The target is the bacterial phosphoribosylformylglycinamidine synthase subunit PurS.

Target sequence: MMVTVTFCSFALSLFCFSPMKYIAEIDIMPQKEILDPQGKAVKLGLHNLHMDTIDNVRIGKHIRLEVEADSEVQARETVDSACRQLLANLIMEEYSFSLHTA

Starting minibinder: GSPQEKFKKYTKAYDLQKPYLKEAQELKKEGGEEEVKKVIEKFKRKIKKILEDDELEEEVLESYDKVFERFLKQ

In silico complex, binder last:
């Protein structure tokens, strides 16, 4: 669209074009090597309720956020940067996320 | 202790990672390897205090050491 013949409004059309809104569904979990004592406490509680077939409980965080971006690629880069810089502690945690349009 | 009390205690211990390990990551970018080790040891001391006399204390810290060793080698 950078080569459209709509001369006087070309730059304004790009500027006035609303960026897409994306919704990120982010899962942050303890790394597999880490013993997750929160999960151990949940397992104990469930076994006290006689649900003895439940095992390997692991607890994490789900973060849902919106991001405005010009493309899915840009949105993915923004969300990945947020995870690496703030949302996850990459020493002890791992993350994954999915994107969809609002 | 009850499972609910254990869950609360373990959540408190786990959530301490945010400020300490974020600091460790920033220090590693700057090449401060000794300072990184000091921050990790400070974090471990606080975890030991929260989990004092808990049956999972040793196992939790041993599992954390595996990921800390990997991080320090990077």
């Amino acid at each position: 669209m950078m080569v459209t013949v709509t001369f006087c409004s070309f730059a304004l059309s790009l500027f006035c074009f609303s960026p897409m809104k994306y919704i990120a569904e982010i899962d942050i979990m303890p790394q597999k090597e880490i013993l997750d004592p929160q999960g151990k406490a949940v397992k104990l509680g469930l076994h006290n309720l006689h649900m003895d077939t439940i095992d390997n409980v692991r607890i994490g965080k789900h973060i849902r956020l919106e991001v405005e971006a010009d493309s899915e690629v840009q949105a993915r880069e923004t969300v990945d940067s947020a995870c690496r810089q703030l949302l996850a502690n990459l020493i002890m945690e791992e993350y994954s996320f999915s994107l969809h349009t609002a | 202790g009850s499972p609910q009390e254990k869950f609360k205690k373990y959540t408190k211990a786990y959530d301490l990672q945010k400020p300490y390990l974020k600091e460790a990551q920033e220090l590693k970018k700057e090449g401060g390897e000794e300072e990184v080790k000091k921050v990790i040891e400070k974090f471990k001391r606080k975890i030991k205090k929260i989990l004092e006399d808990d049956e999972l204390e040793e196992e939790v810290l041993e599992s954390y050491d595996k990921v800390f060793e990997r991080f320090l080698k990077q």

All structures and binding outcomes here are predictions from modeled target–binder complexes, not measurements.

## Mutant 1

Binder K22 grazes target Q85, L86 and N89, and binder F71 rests on target I91. Should we worry that K22R+F71L might wreck binding?

Prediction: Yes, binding is expected to worsen greatly. No reliable complex emerges, so contacts cannot explain why, and neither substitution can be blamed alone. The starting design remains the running best.

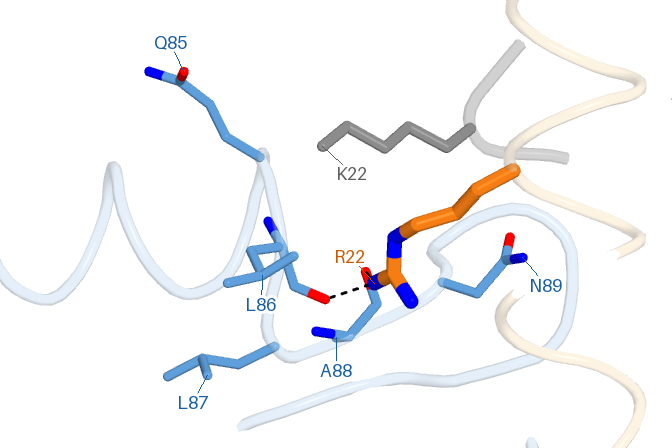
K22R near target Q85, L86 and N89, with the old side chain gray, the new one orange and target residues blue. In every panel, a dashed line is a polar contact in that particular model; only those that persist from model to model count as bonds in the text.

## Mutant 2

Binder Q17 hydrogen-bonds to target E93 and touches N89 and M92. Binder L21 meets target I91 and M92, while binder Y64 meets target I34 and M92. Is binding preserved, improved or reduced following Q17N+L21F+Y64F?

Prediction: Sharply reduced, with no dependable placement of the binder. All three substitutions alter side chains around target M92 and may together spoil the fit there. None is kept.

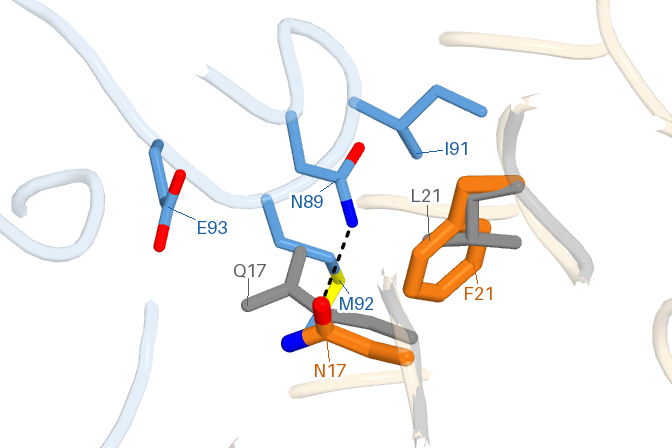
L21F and Q17N beside target N89, I91, M92 and E93.

## Mutant 3

Binder A24, V60 and V67 meet target I91 (faintly), P37 and I34, respectively. Is there any binding benefit from A24E+V60A+V67F?

Prediction: None. The combination is a severe liability, and its docking is uncertain. A charge beside nonpolar I91, less cover for P37 or a ring crowding I34 could each be responsible. The running best stands.

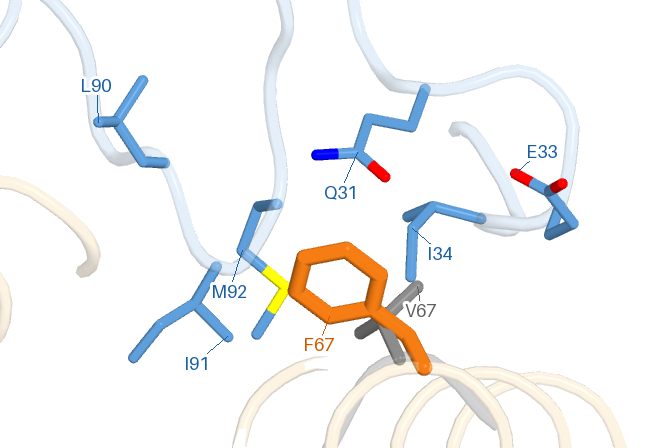
V67F near target E33, I34, I91 and M92.

## Mutant 4

Binder K18 sits near the similarly charged target K61, and binder E34 has no lasting contact with the target. Could K18R+E34K damage binding?

Prediction: No, it seems to leave binding about the same. Binder R18 gains a hydrogen bond to the target's L86 backbone but stays near K61, and binder K34 remains out of contact. The added bond brings no evident net gain, and the mutant is not kept.

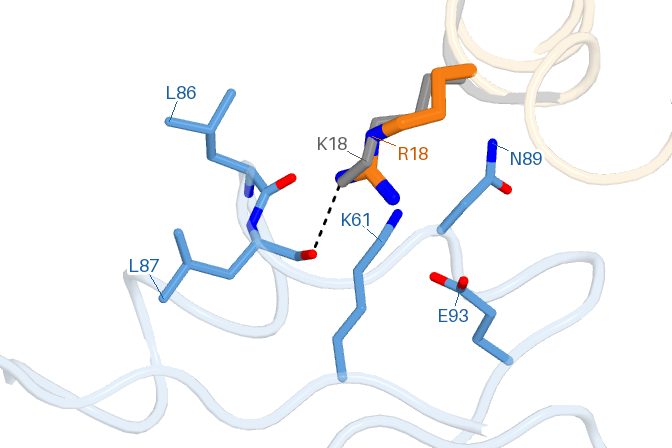
K18R near target K61, L86 and E93.

## Mutant 5

Binder Y14 lies against target P30, M92 and E93, hydrogen-bonding to the last. Binder V60 touches target P37, and binder F71 touches target I91. Does Y14M+V60T+F71Y preserve, improve or reduce binding?

Prediction: It reduces it, so the running best stands. Binder M14 meets target Q38 instead of the old partners, T60 only brushes target L35 and P37, and Y71 retains target I91. Binder Q17 also loses its N89 contact and its bond to E93. Giving up both hydrogen bonds to this target carboxylate is a plausible cost.

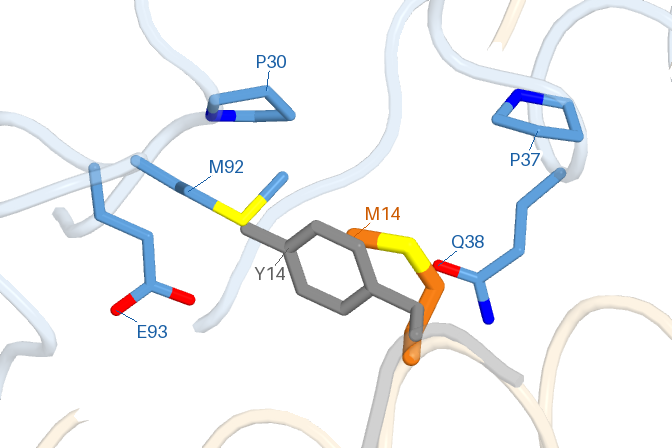
Y14M among target P30, Q38, M92 and E93.

## Mutant 6

Binder Y14 bonds to target E93 and touches P30 and M92. Binder L21 covers target I91 and M92, and binder L56 meets target P37 and K40. Does binding gain anything from Y14F+L21E+L56T?

Prediction: No, it is expected to weaken, and the binder's position is unresolved. Phenylalanine lacks the hydroxyl to bond with E93, while glutamate and threonine probably make poorer partners for nonpolar surfaces. The mutant is dropped.

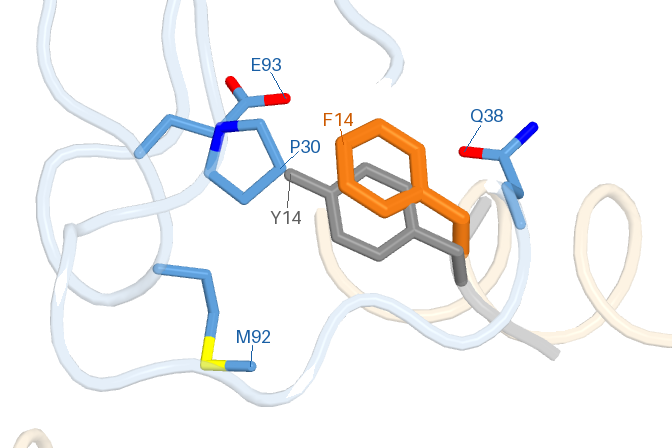
Y14F beside target P30, M92 and E93.

## Mutant 7

Binder K18 lies near the positive charge of target K61, while binder K22 skims target Q85, L86 and N89. Is K18N+K22R a threat to binding?

Prediction: No, it should enhance it, and this becomes the running best. Binder N18 makes no persistent target contact, while R22 lies against target L86 and hydrogen-bonds to its backbone. Arginine's reach plausibly helps, though neither substitution is isolated. K22R also appears in mutant 1, so its companions evidently matter.

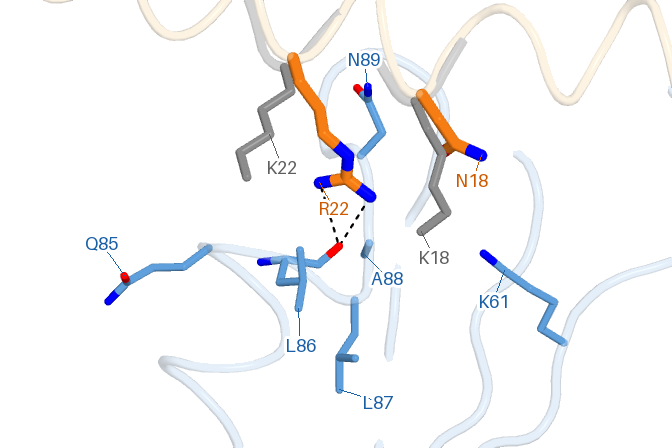
K22R and K18N near target K61, Q85, L86 and N89.

## Mutant 8

Binder F7 nestles against target Q38, A41, V42 and I59, and binder L21 against target I91 and M92. Is binding preserved, improved or reduced after F7Y+L21P?

Prediction: Greatly reduced, with no trustworthy complex. Proline at 21 probably distorts the binder's first helix at a contact point, and tyrosine may push a hydroxyl into a largely nonpolar site. Both are discarded.

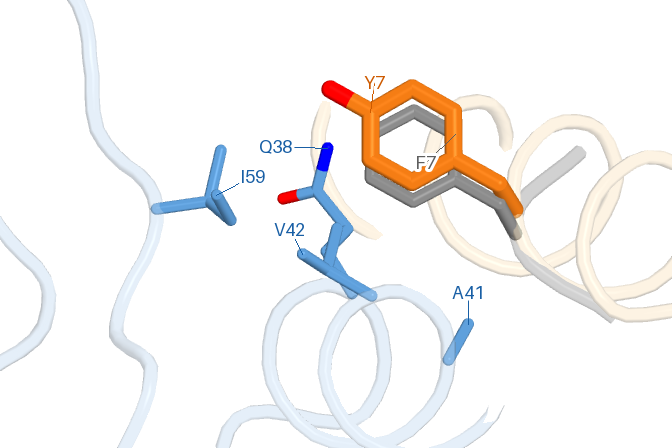
F7Y against target Q38, A41, V42 and I59.

## Mutant 9

Binder F7 contacts target Q38, A41, V42 and I59. Binder Q17 hydrogen-bonds with target N89 and E93 and touches M92, while binder V60 meets target P37. Is there a binding benefit from F7L+Q17L+V60I?

Prediction: None. It is a liability and is not kept. Binder L7 falls short of target I59, L17 retains only target M92, and I60 stays on target P37. Binder N18 gains a bond to target N89, but Y14 slips off target P30 and M92, and L56 off target P37. The lost packing, with nothing replacing Q17's bond to E93, may explain the decline.

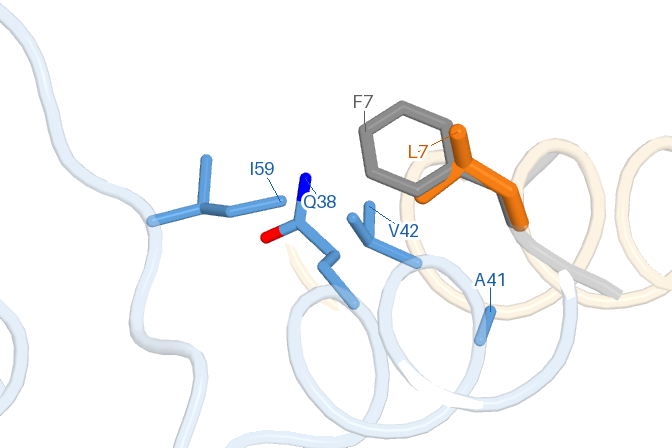
F7L with target Q38, A41, V42 and I59.

## Mutant 10

Binder R70 hydrogen-bonds to target Q31 and forms a salt bridge with E33, while binder F71 leans on target I91. Should R70K+F71L raise fears for binding?

Prediction: Yes, a large loss is expected, and no convincing pose is found. Lysine keeps the charge but may not reproduce arginine's branched hydrogen bonding, although its effect cannot be separated from F71L. Mutant 7 remains the running best.

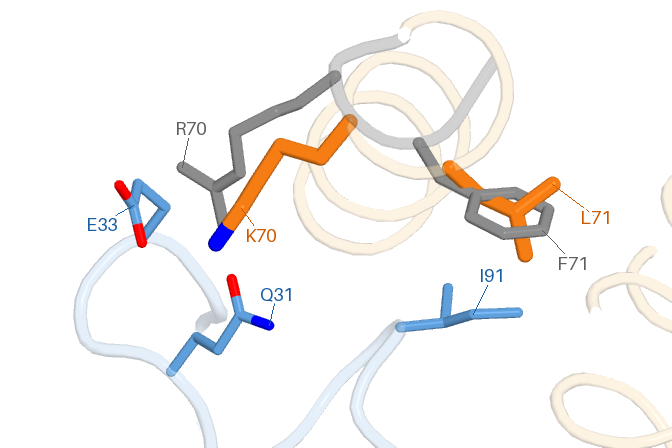
R70K and F71L overlaid on the earlier design's pose, near target Q31, E33 and I91.

## Mutant 11

Binder Q17 bonds with target N89 and E93 and touches M92. Binder N18 and P19 have no regular target partners. Does Q17L+N18R+P19A leave binding preserved, improved or reduced?

Prediction: Greatly improved, giving a new running best. Binder L17 touches target M92. Binder R18, though near target K61, lies against M92 and E93, forms a salt bridge with E93 and bonds to the L87 backbone. Binder A19 makes no lasting contact.

Elsewhere, binder Q25 gains a bond to target N89, R70 bonds to the target's I91 backbone, and V60 reaches target L35. Binder R22, F43 and E59 lose packing against target L86, M92 and L35, respectively.

R18 appears to take over E93 from Q17, which it does not do in mutant 4, and removing proline may steady the helix. Q17L accompanies a decline in mutant 9, so the credit belongs to the combination.

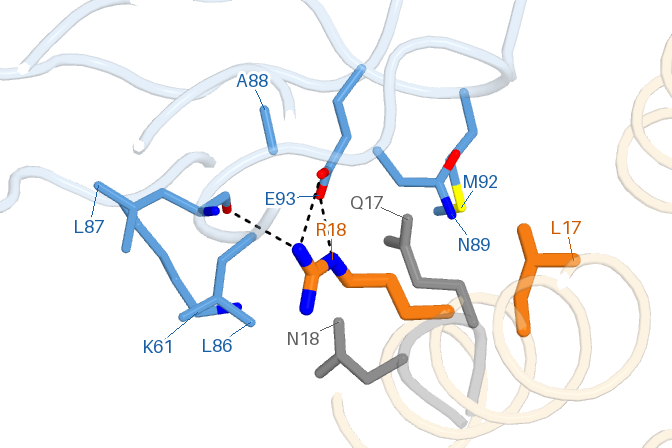
N18R and Q17L near target K61, L87, N89, M92 and E93.

## Mutant 12

In the running best, binder F7 touches target Q38, V42 and I59, while binder E26 has no stable contact. Does F7L+E26R offer any binding benefit?

Prediction: No, it is expected to hurt, and it is set aside. Binder L7 keeps target Q38 and V42 but again misses I59, and R26 finds no partner. The smaller side chain at 7 is the likelier cause, though the charge reversal could contribute.

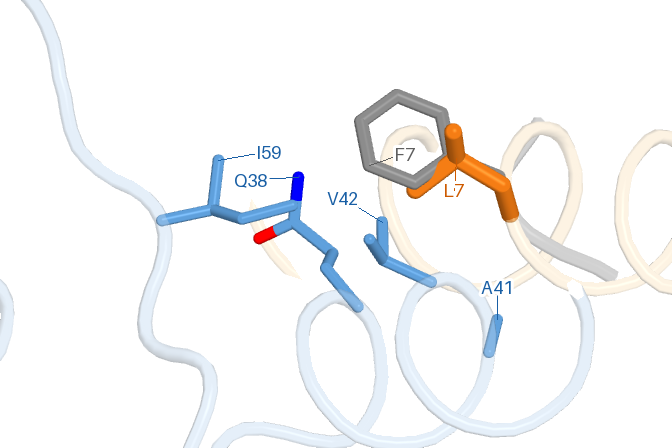
F7L facing target Q38, V42 and I59.

## Mutant 13

Binder F7 meets target Q38, V42 and I59, and binder Y10 covers target P37, Q38 and A41. Binder Q25 bonds to target N89 and touches I91. Might F7L+Y10Q+Q25I ruin binding?

Prediction: Yes, binding is expected to fall steeply, with no credible docking. Removing neighboring aromatic rings probably weakens the hold on the target helix around Q38, and isoleucine cannot supply glutamine's side-chain hydrogen bond. The running best stands.

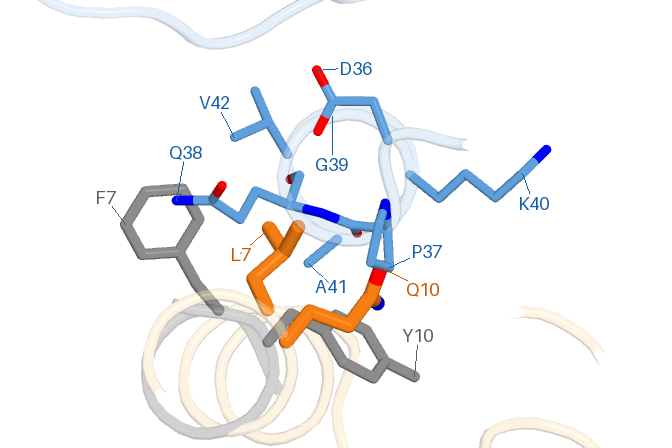
F7L and Y10Q overlaid on the earlier design's pose, near target P37, Q38, A41 and V42.

## Mutant 14

Binder V60 touches target L35 and P37, binder F71 touches target I91, and binder K73 has no consistent contact. Is binding preserved, improved or reduced following V60I+F71L+K73A?

Prediction: Improved, and this becomes the running best. Binder I60 and L71 keep the same partners, and A73 has none. Binder R70 now also rests on target I91, while L56 leaves target P37. These small shifts do not clearly explain the gain. V60I and F71L both occur in earlier losing mutants, so their value may depend on context.

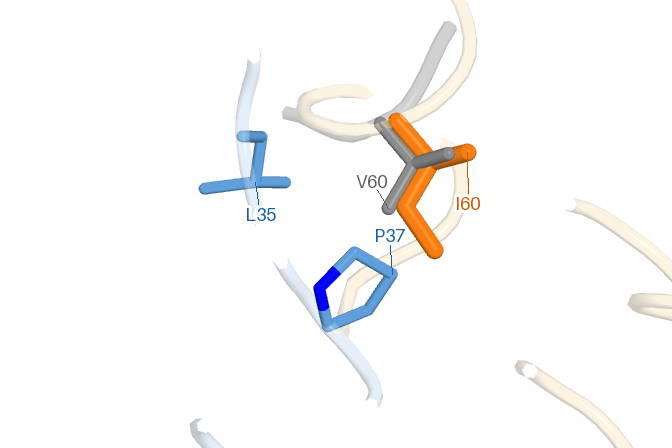
V60I beside target L35 and P37.

## Mutant 15

Binder L21 contacts target N89, I91 and M92, binder R22 bonds to the target's L86 backbone, and binder L56 touches target K40. Is any binding gained from L21Y+R22N+L56E?

Prediction: None. It is a major liability, with no well-defined complex. Tyrosine may crowd the site leucine fills, and asparagine may be too short to reach L86. Any attraction between binder E56 and target K40 fails to compensate. The mutant is dropped.

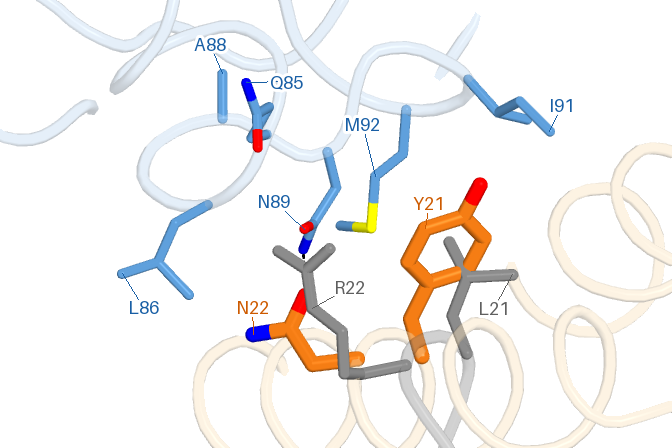
L21Y and R22N near target L86, N89, I91 and M92.

## Mutant 16

Binder F7 contacts target Q38, A41, V42 and I59. Binder Q25 bonds to target N89 and touches I91, which binder Q74 just grazes. Is there reason to worry about binding with F7V+Q25E+Q74E?

Prediction: Yes, it is expected to worsen greatly, so the running best stands. Binder V7 reaches only target A41, E25 keeps target I91 but loses the N89 bond, and E74 is out of contact. Binder K6, L56 and S63 lose packing against target L44, K40 and L35, respectively.

Binder D15 gains a salt bridge to target K61, and R18 and R22 gain bonds to target N89. These apparently cannot offset the losses, among which the underfilled site at 7 is a likely contributor.

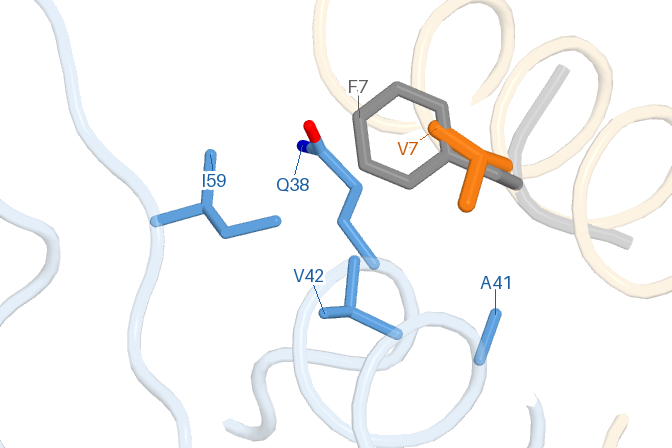
F7V near target Q38, A41, V42 and I59.

## The overall best

Mutant 14 is the overall best, with a confidently modeled interface and much stronger predicted binding than the start. It carries Q17L+K18R+P19A+K22R+V60I+F71L+K73A.

Final sequence: GSPQEKFKKYTKAYDLLRAYLREAQELKKEGGEEEVKKVIEKFKRKIKKILEDDELEEEILESYDKVFERLLAQ

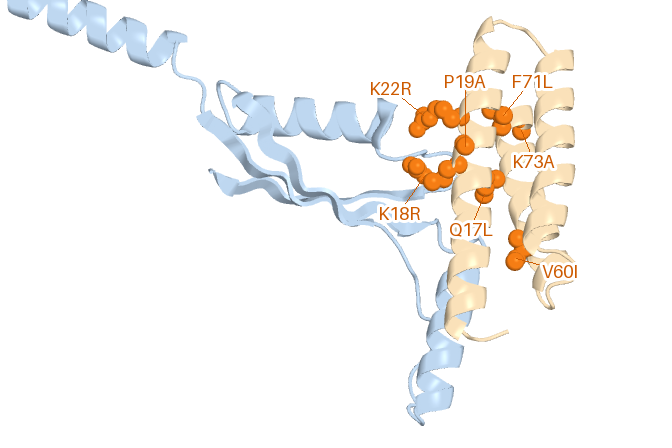
The final complex, with the target pale blue, the binder pale orange and side chains that differ from the start as orange spheres.

## What the target wants

The predictions favor aromatic cover for the target helix around Q38. Binder F7 reaches V42 and I59 there, Y10 covers P37 and A41, and T11 hydrogen-bonds to Q38. Every mutant replacing F7 fares worse, although none changes it alone.

Target I91 and M92 appear to suit nonpolar side chains, supplied by binder L17, L21, V67 and L71. Binder I60, Y64 and V67 likewise cover the target stretch containing I34, L35 and P37.

Around these patches, the predictions favor long hydrogen-bond donors. Binder Y14 and R18 engage target E93, R18 and R22 reach the target backbone at L87 and L86, Q25 bonds to target N89, and R70 bonds to target Q31 and the I91 backbone. Alanine in place of binder P19 is part of the largest gain.

The modeled results argue against shrinking binder F7 or Y10, putting a ring, charge or proline at 21, and giving up bonds to target E93 without replacement. Because every mutant combines substitutions, these preferences are inferences, best judged alongside the neighboring residues.